# Editing a minibinder against a DUF2513 domain-containing protein

The binder covered a surface made of an exposed β-strand, a neighbouring helical stretch and several loops on the target, a DUF2513 domain-containing protein from Arcobacteraceae. The starting design was a 79-residue minibinder. All structures and outcomes here came from a structure prediction model, and real binding may differ.

Target sequence: MQIDTNYLKEILHIFIDSDTNFITTDRFKTMISEDIEKFLFHWDLLLDKHLIVNTKGEKPKIATYGLNGDCSLILGASVRLHDNGHEFYNMLKDDTAINKIQTNVKNLSMDFLLEASKQYINYKIGNLFNS

Starting binder: RRRRRRRRVRLVLRLHLHRLRGSGGKPFYSVEAEYEVLEADDDYDDYYEELTEEEARAKEEDYAEFKQELQRRLRRRLQ

Computed backbone of the complex, before any changes:
Amino acid sequence: MQIDTNYLKEILHIFIDSDTNFITTDRFKTMISEDIEKFLFHWDLLLDKHLIVNTKGEKPKIATYGLNGDCSLILGASVRLHDNGHEFYNMLKDDTAINKIQTNVKNLSMDFLLEASKQYINYKIGNLFNS
Amino acid sequence: RRRRRRRRVRLVLRLHLHRLRGSGGKPFYSVEAEYEVLEADDDYDDYYEELTEEEARAKEEDYAEFKQELQRRLRRRLQ
């Protein structure tokens, strides 16, 4: 399954659109019911990179995988967006930046996207203070 | 003289997805759901939303509806 940057943005937007710092995994019910495999793929990418954390700032244990393709998923768990997740979202919502990445990069990785988000911040700061 | 009013609980819906078809075809899933009620004074930390008993009952209804919708959608993907 390939990384879908718009799908990553949609996951992160749910945190951003919340009035509270923590949300429950109930907020993802619609995405889960539409395509649970796509959801779990992108969800795990975000967790593997520490972009979403639990109440202790640790990787949430929301999905577990068993033998033969079995899995278990928890609703009602409290999660929040990490600082790096906010930075990542800011790049993902910039359609110009994402279009440049998608047209110039053939096989996206989370490592590439995260590095790009750090360069994106530096670029925006440079433009802000340039006369 | 019991002082058990306003007890807080944590309600968790655990979905168990059992893959029923092997590789080479589209997977078919059966979904089992169980509700776990965790008392607020357990050793478990603040991982879960804390609810009154009334709020937990309302959320159980929401989870039951979600389970039915999820089962229906997973069956349609096999048509």

Each candidate was made from the current lead, initially the starting design, and compared with it. Target residues are labelled as such; all others belong to the binder.

## Candidate 1

Leu17Arg + Tyr48His ranked level with the current lead and was not kept. Leu17, in the first strand, had rested on target Ile36 and Cys71; arginine lay by target Gly69 and Asp70 instead. The strand slipped by two residues, so that Leu11 and Leu13 took over the backbone pairing with target Leu75 and Leu73, perhaps compensating. In the loop, His48 still touched target Ala77 and added a hydrogen bond to the target's Gly76 backbone.

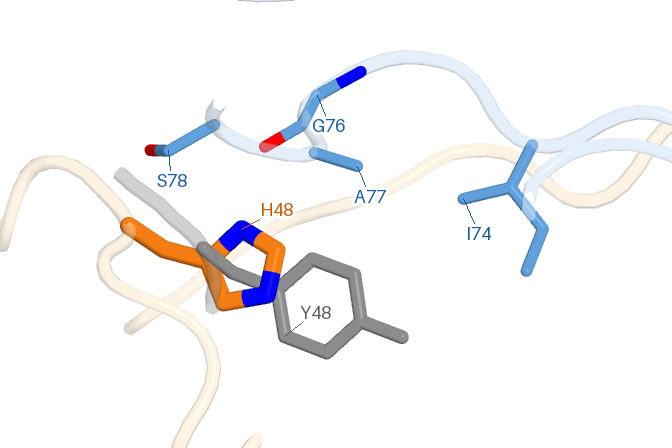
Tyr48His near target Ile74, Gly76, Ala77 and Ser78, with the old side chain gray, the new one orange and target residues blue. These views use one predicted model apiece and draw its polar contacts as dashes; the description keeps to bonds found in a majority of the models.

## Candidate 2

Asp46Ser + Tyr63Leu was predicted to bind worse, and the model could not place it reliably. Loop residue Asp46 had made no lasting contact, whereas Tyr63, on the helix, had packed against target Asp26 and Leu75 and hydrogen-bonded to target Asp26 and Gly76. Leucine cannot make those side-chain bonds, so it was the likelier cause.

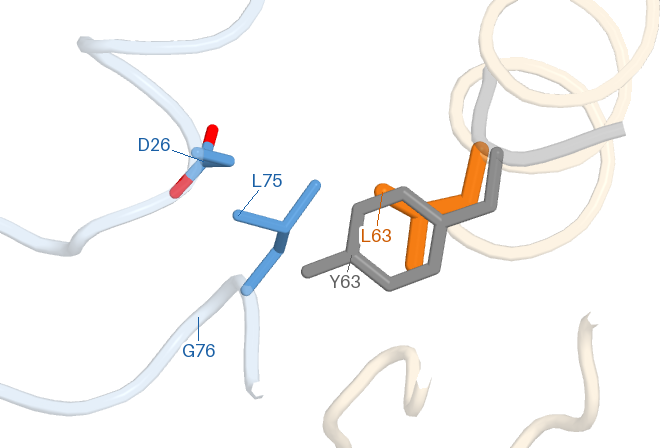
Tyr63Leu beside target Asp26, Leu75 and Gly76.

## Candidate 3

Tyr29Phe + Phe66His ranked lower, with an uncertain binding mode. Phenylalanine at 29, in the second strand, lacked the hydroxyl that presumably bonded to target Glu37. Histidine put a smaller, polar ring where helix residue Phe66 had lain against target Lys29, Ile32 and Leu75. Either change could have been responsible.

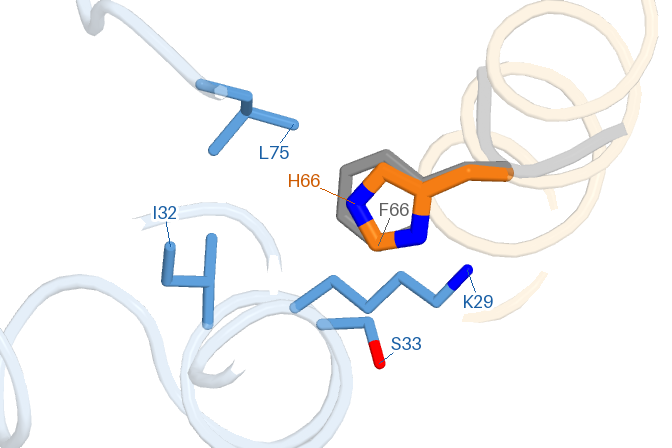
Phe66His among target Lys29, Ile32, Ser33 and Leu75.

## Candidate 4

Arg19Tyr + Tyr48Gln left predicted binding about unchanged and was set aside. Tyr19 reproduced arginine's contact with target Gly69 and its backbone bond to target Asp70, which needs no particular side chain. Gln48 left target Ala77 and took over Glu49's contacts with target Thr24 and Gly76, apparently an even exchange.

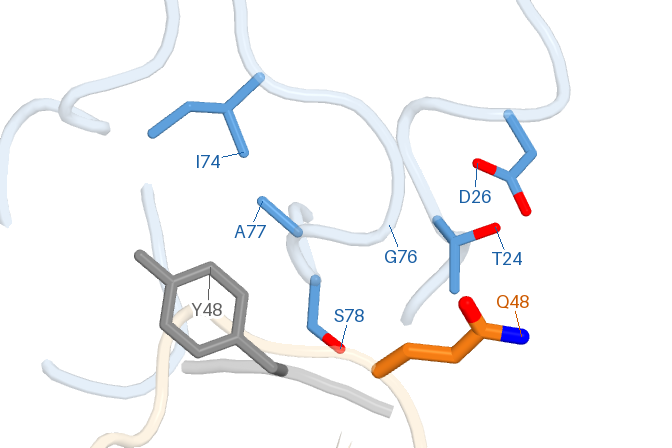
Tyr48Gln with target Thr24, Asp26, Ile74, Gly76, Ala77 and Ser78.

## Candidate 5

Asp62Thr + Leu70Gly was predicted to weaken binding, and no dependable complex emerged. Asp62 had only grazed target Lys29, while Leu70 had rested on target Ser33. Glycine removed that side chain and tends to destabilize helices, a plausible but untested explanation.

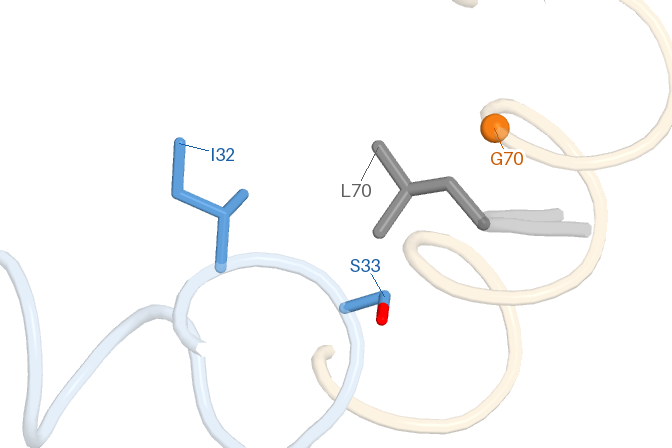
Leu70Gly near target Ile32 and Ser33, with the variant laid onto the earlier design's pose.

## Candidate 6

Tyr63Ala + Arg77Ser ranked below the current lead and could not be positioned with confidence. Arg77, late in the helix, had merely brushed target Asp35. Alanine removed both the ring and the hydroxyl that Tyr63 presented to target Asp26, Leu75 and Gly76, probably the greater loss.

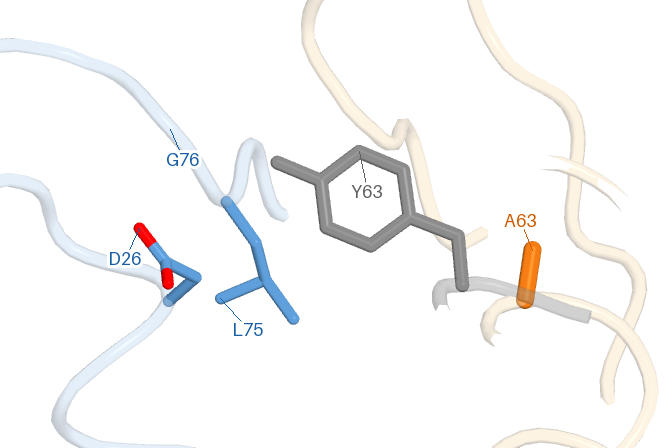
Tyr63Ala beside target Asp26, Leu75 and Gly76.

## Candidate 7

With Leu17Asn + Arg73Trp, the binder was predicted to bind worse, and its placement became unreliable. Asparagine offered less nonpolar surface to target Ile36 and Cys71, and rigid tryptophan may have fitted poorly where the flexible Arg73 had met target Ser33. The two effects could not be separated.

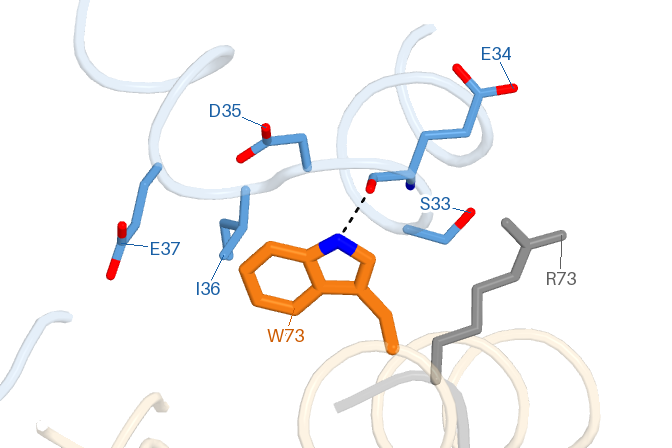
Arg73Trp near target Ser33, Glu34, Asp35, Ile36 and Glu37.

## Candidate 8

Leu17Phe + Tyr47Asp was predicted to strengthen binding and became the current lead. Phe17 retained leucine's contacts and also reached target Ile32, suggesting that the nonpolar patch had room for a ring. In the loop, Tyr47 had leaned on target Thr55 and Lys56; the short carboxylate of Asp47 instead hydrogen-bonded to target Asn54 and Thr55, while the backbone stayed paired with target Ser78. Elsewhere, Lys26 gained a salt bridge with target Asp35. Either edit, or both, may have helped.

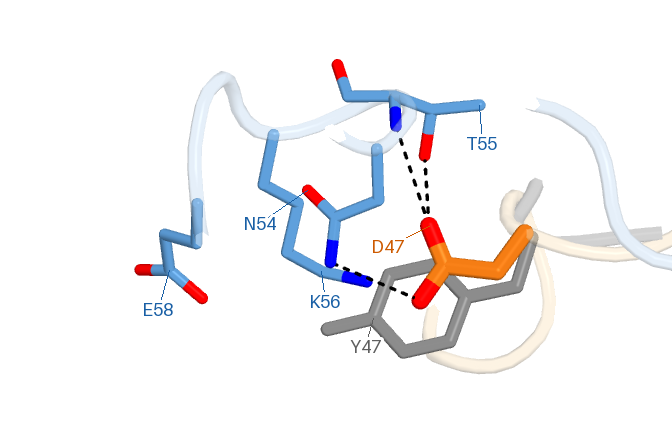
Tyr47Asp beside target Asn54, Thr55, Lys56 and Glu58.

## Candidate 9

Leu13Met + His16Asn made little difference to the ranking and was dropped. Methionine, also nonpolar, preserved leucine's packing and backbone pairing with target Leu75. Further along the strand, Asn16 hydrogen-bonded to target Ser72, which histidine had simply touched.

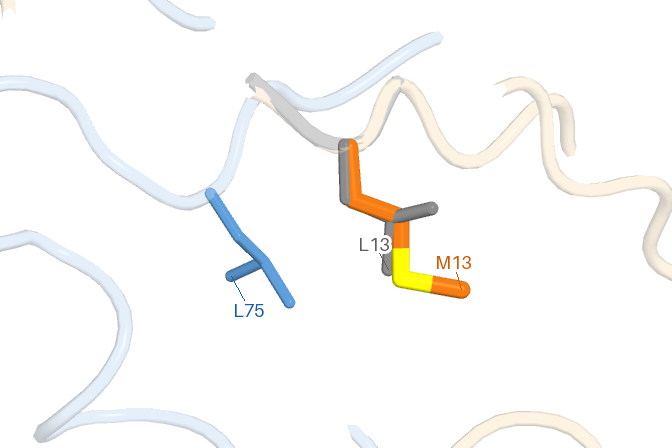
Leu13Met against target Leu75.

## Candidate 10

Leu11Tyr + Leu15Gln ranked far lower, without a trustworthy pose. Leu11 had been peripheral, but Leu15 had paired with target Leu73 and packed against target Leu75. A polar amide at this central, nonpolar site was the more likely problem, although the bulkier Tyr11 could have contributed.

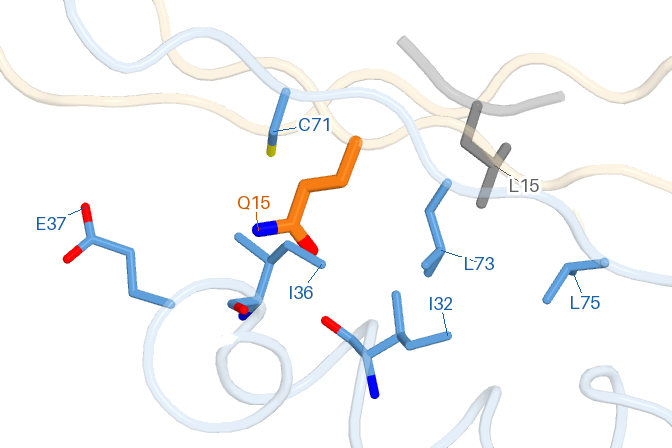
Leu15Gln among target Ile32, Ile36, Glu37, Cys71, Leu73 and Leu75, with the variant laid onto the earlier design's pose.

## Candidate 11

Val12Arg + Glu50Asp was predicted to bind better and was carried forward. Arg12 lay against target Ile74 as valine had, presumably through its aliphatic stem, and neither acid at loop position 50 engaged the target steadily. Tyr48 gained packing on target Ile74 and Gly76, and Asp47 added a backbone bond to target Ser78. The loop may have seated better, but the edited residues' own contacts did not explain the gain.

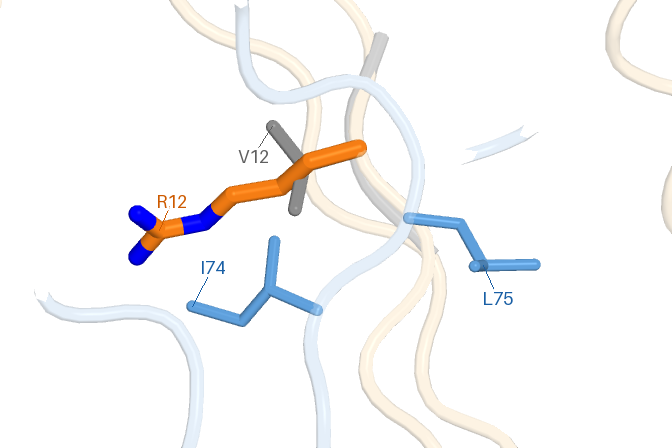
Val12Arg beside target Ile74 and Leu75.

## Candidate 12

Leu13Ile + Arg77Glu was predicted to weaken binding greatly. Ile13 kept leucine's contacts with target Leu75. In the current lead, Arg77 hydrogen-bonded to the backbone of target Ser33 and Glu34; glutamate lost that hold and may have been repelled by the acidic residues there. Tyr63 and Arg73 also lost their bonds to target Gly76 and Ser33, respectively. The charge reversal seemed the likelier cause, though it was not tested alone.

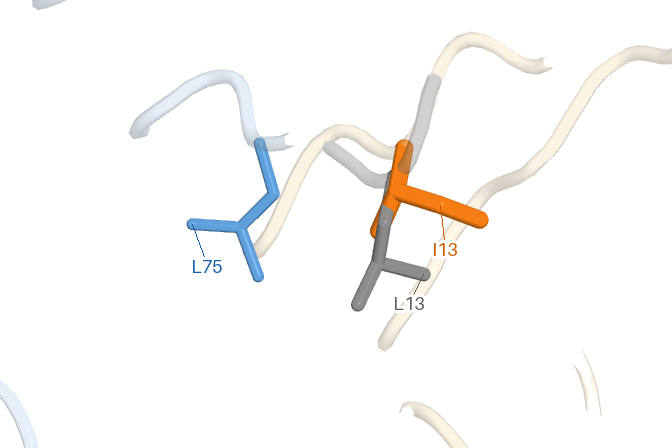
Leu13Ile against target Leu75.

## Candidate 13

Lys59Ile + Tyr63His ranked much lower, and the model found no convincing placement. Both helix residues had engaged target Asp26, Lys59 through a salt bridge and Tyr63 through packing and a hydrogen bond. Isoleucine removed the charge, and histidine was probably too short to reproduce tyrosine's reach.

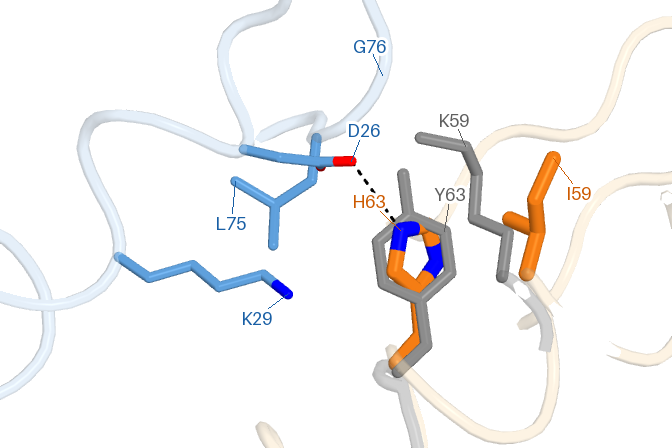
Tyr63His and Lys59Ile near target Asp26, Lys29, Leu75 and Gly76.

## Candidate 14

Leu11Ile + Arg73Lys ranked higher and became the current lead. Leu11 had grazed target Gly76, and Ile11 made no lasting contact. Lys73, likewise long and positive, kept arginine's packing and hydrogen bond with target Ser33. These contacts did not account for the improvement.

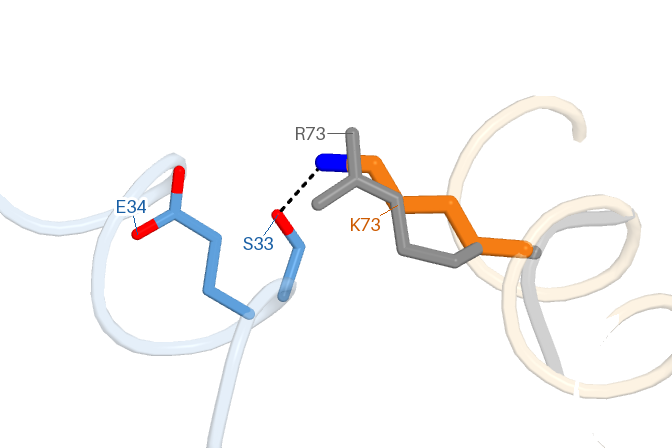
Arg73Lys beside target Ser33 and Glu34.

## Candidate 15

Asp43Pro + Asp62Glu was predicted to bind worse. Loop position 43 stayed clear of the target, and Glu62, like aspartate, formed a salt bridge with target Lys29 while sitting near the like-charged target Asp26. Asp46 gained a hydrogen bond to target Thr55, and Tyr63 lost its packing on target Lys29. These small shifts left the cause unclear.

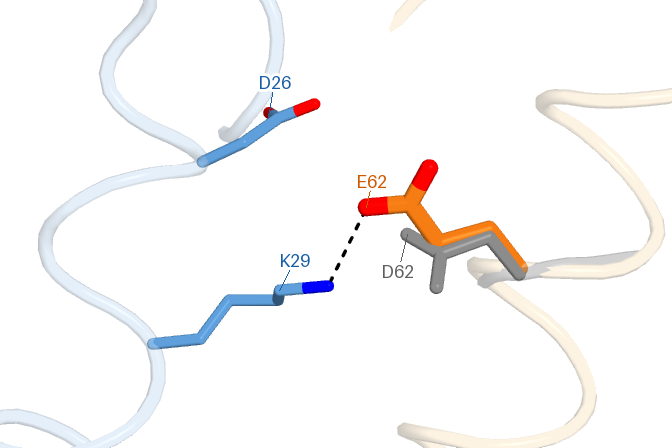
Asp62Glu near target Asp26 and Lys29.

## Candidate 16

Tyr29Asn + Glu49His ranked far below the current lead. Tyr29 had packed on target Ile36 and Glu37 and hydrogen-bonded to the latter, and Glu49 had touched target Thr24; neither replacement held a steady contact. Phe17 also lost its packing on target Ile32 and Cys71, and the salt bridge from Lys26 to target Asp35 disappeared. The large ring at 29 may have supported this whole side of the interface, although His49 could have shared the blame.

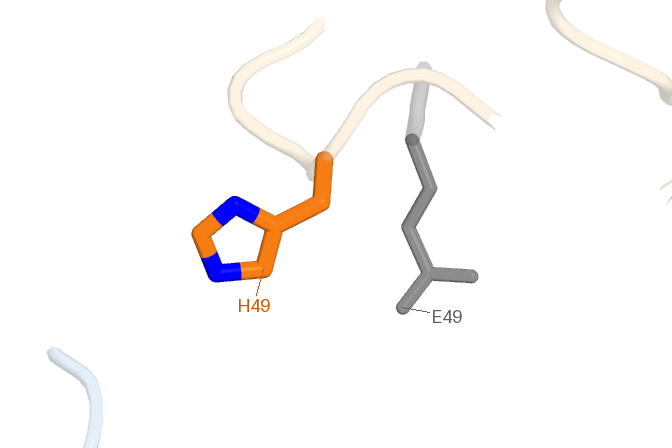
Glu49His, with the old binder laid onto the new pose and no target residue close enough to draw.

## The final design and what the target wants

Candidate 14 was the best overall, carrying Leu11Ile + Val12Arg + Leu17Phe + Tyr47Asp + Glu50Asp + Arg73Lys. It ranked far higher than the start, with a confidently modelled interface.

Final binder: RRRRRRRRVRIRLRLHFHRLRGSGGKPFYSVEAEYEVLEADDDYDDDYEDLTEEEARAKEEDYAEFKQELQRKLRRRLQ

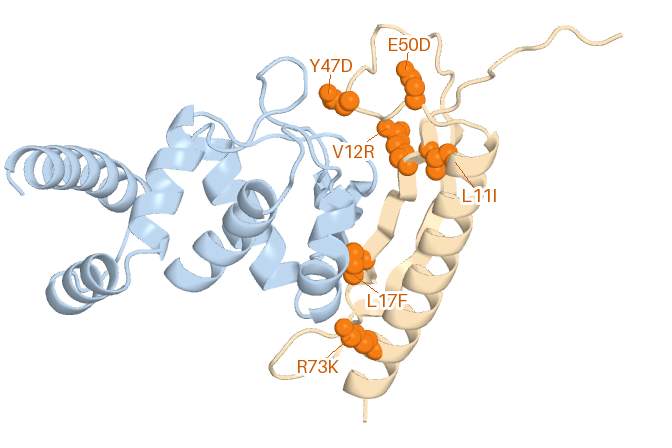
The final complex, with the target pale blue, the binder pale orange and side chains that differ from the start as orange spheres.

Because edits came in pairs, preferences at single positions remained inferences. The predictions favored a binder strand paired with target Cys71, Leu73 and Leu75, carrying leucine or methionine at 13, leucine at 15 and phenylalanine at 17 to cover target Leu75, Ile32 and Ile36. They also favored Tyr29 against target Ile36 and Glu37, and a small hydrogen-bond acceptor, Asp47, beside target Asn54 and Thr55.

On the helix, the preferred arrangement placed Lys59 and Tyr63 at target Asp26, Phe66 over target Leu75, and Leu70 at target Ser33, with long, positive side chains at 73 and 77 near target Ser33 and Glu34. Positions 16, 19 and 48 appeared tolerant. The predictions argued against replacing Tyr29 or Tyr63, polar residues at 15 or 66, glycine at 70, tryptophan at 73 and a negative charge at 77.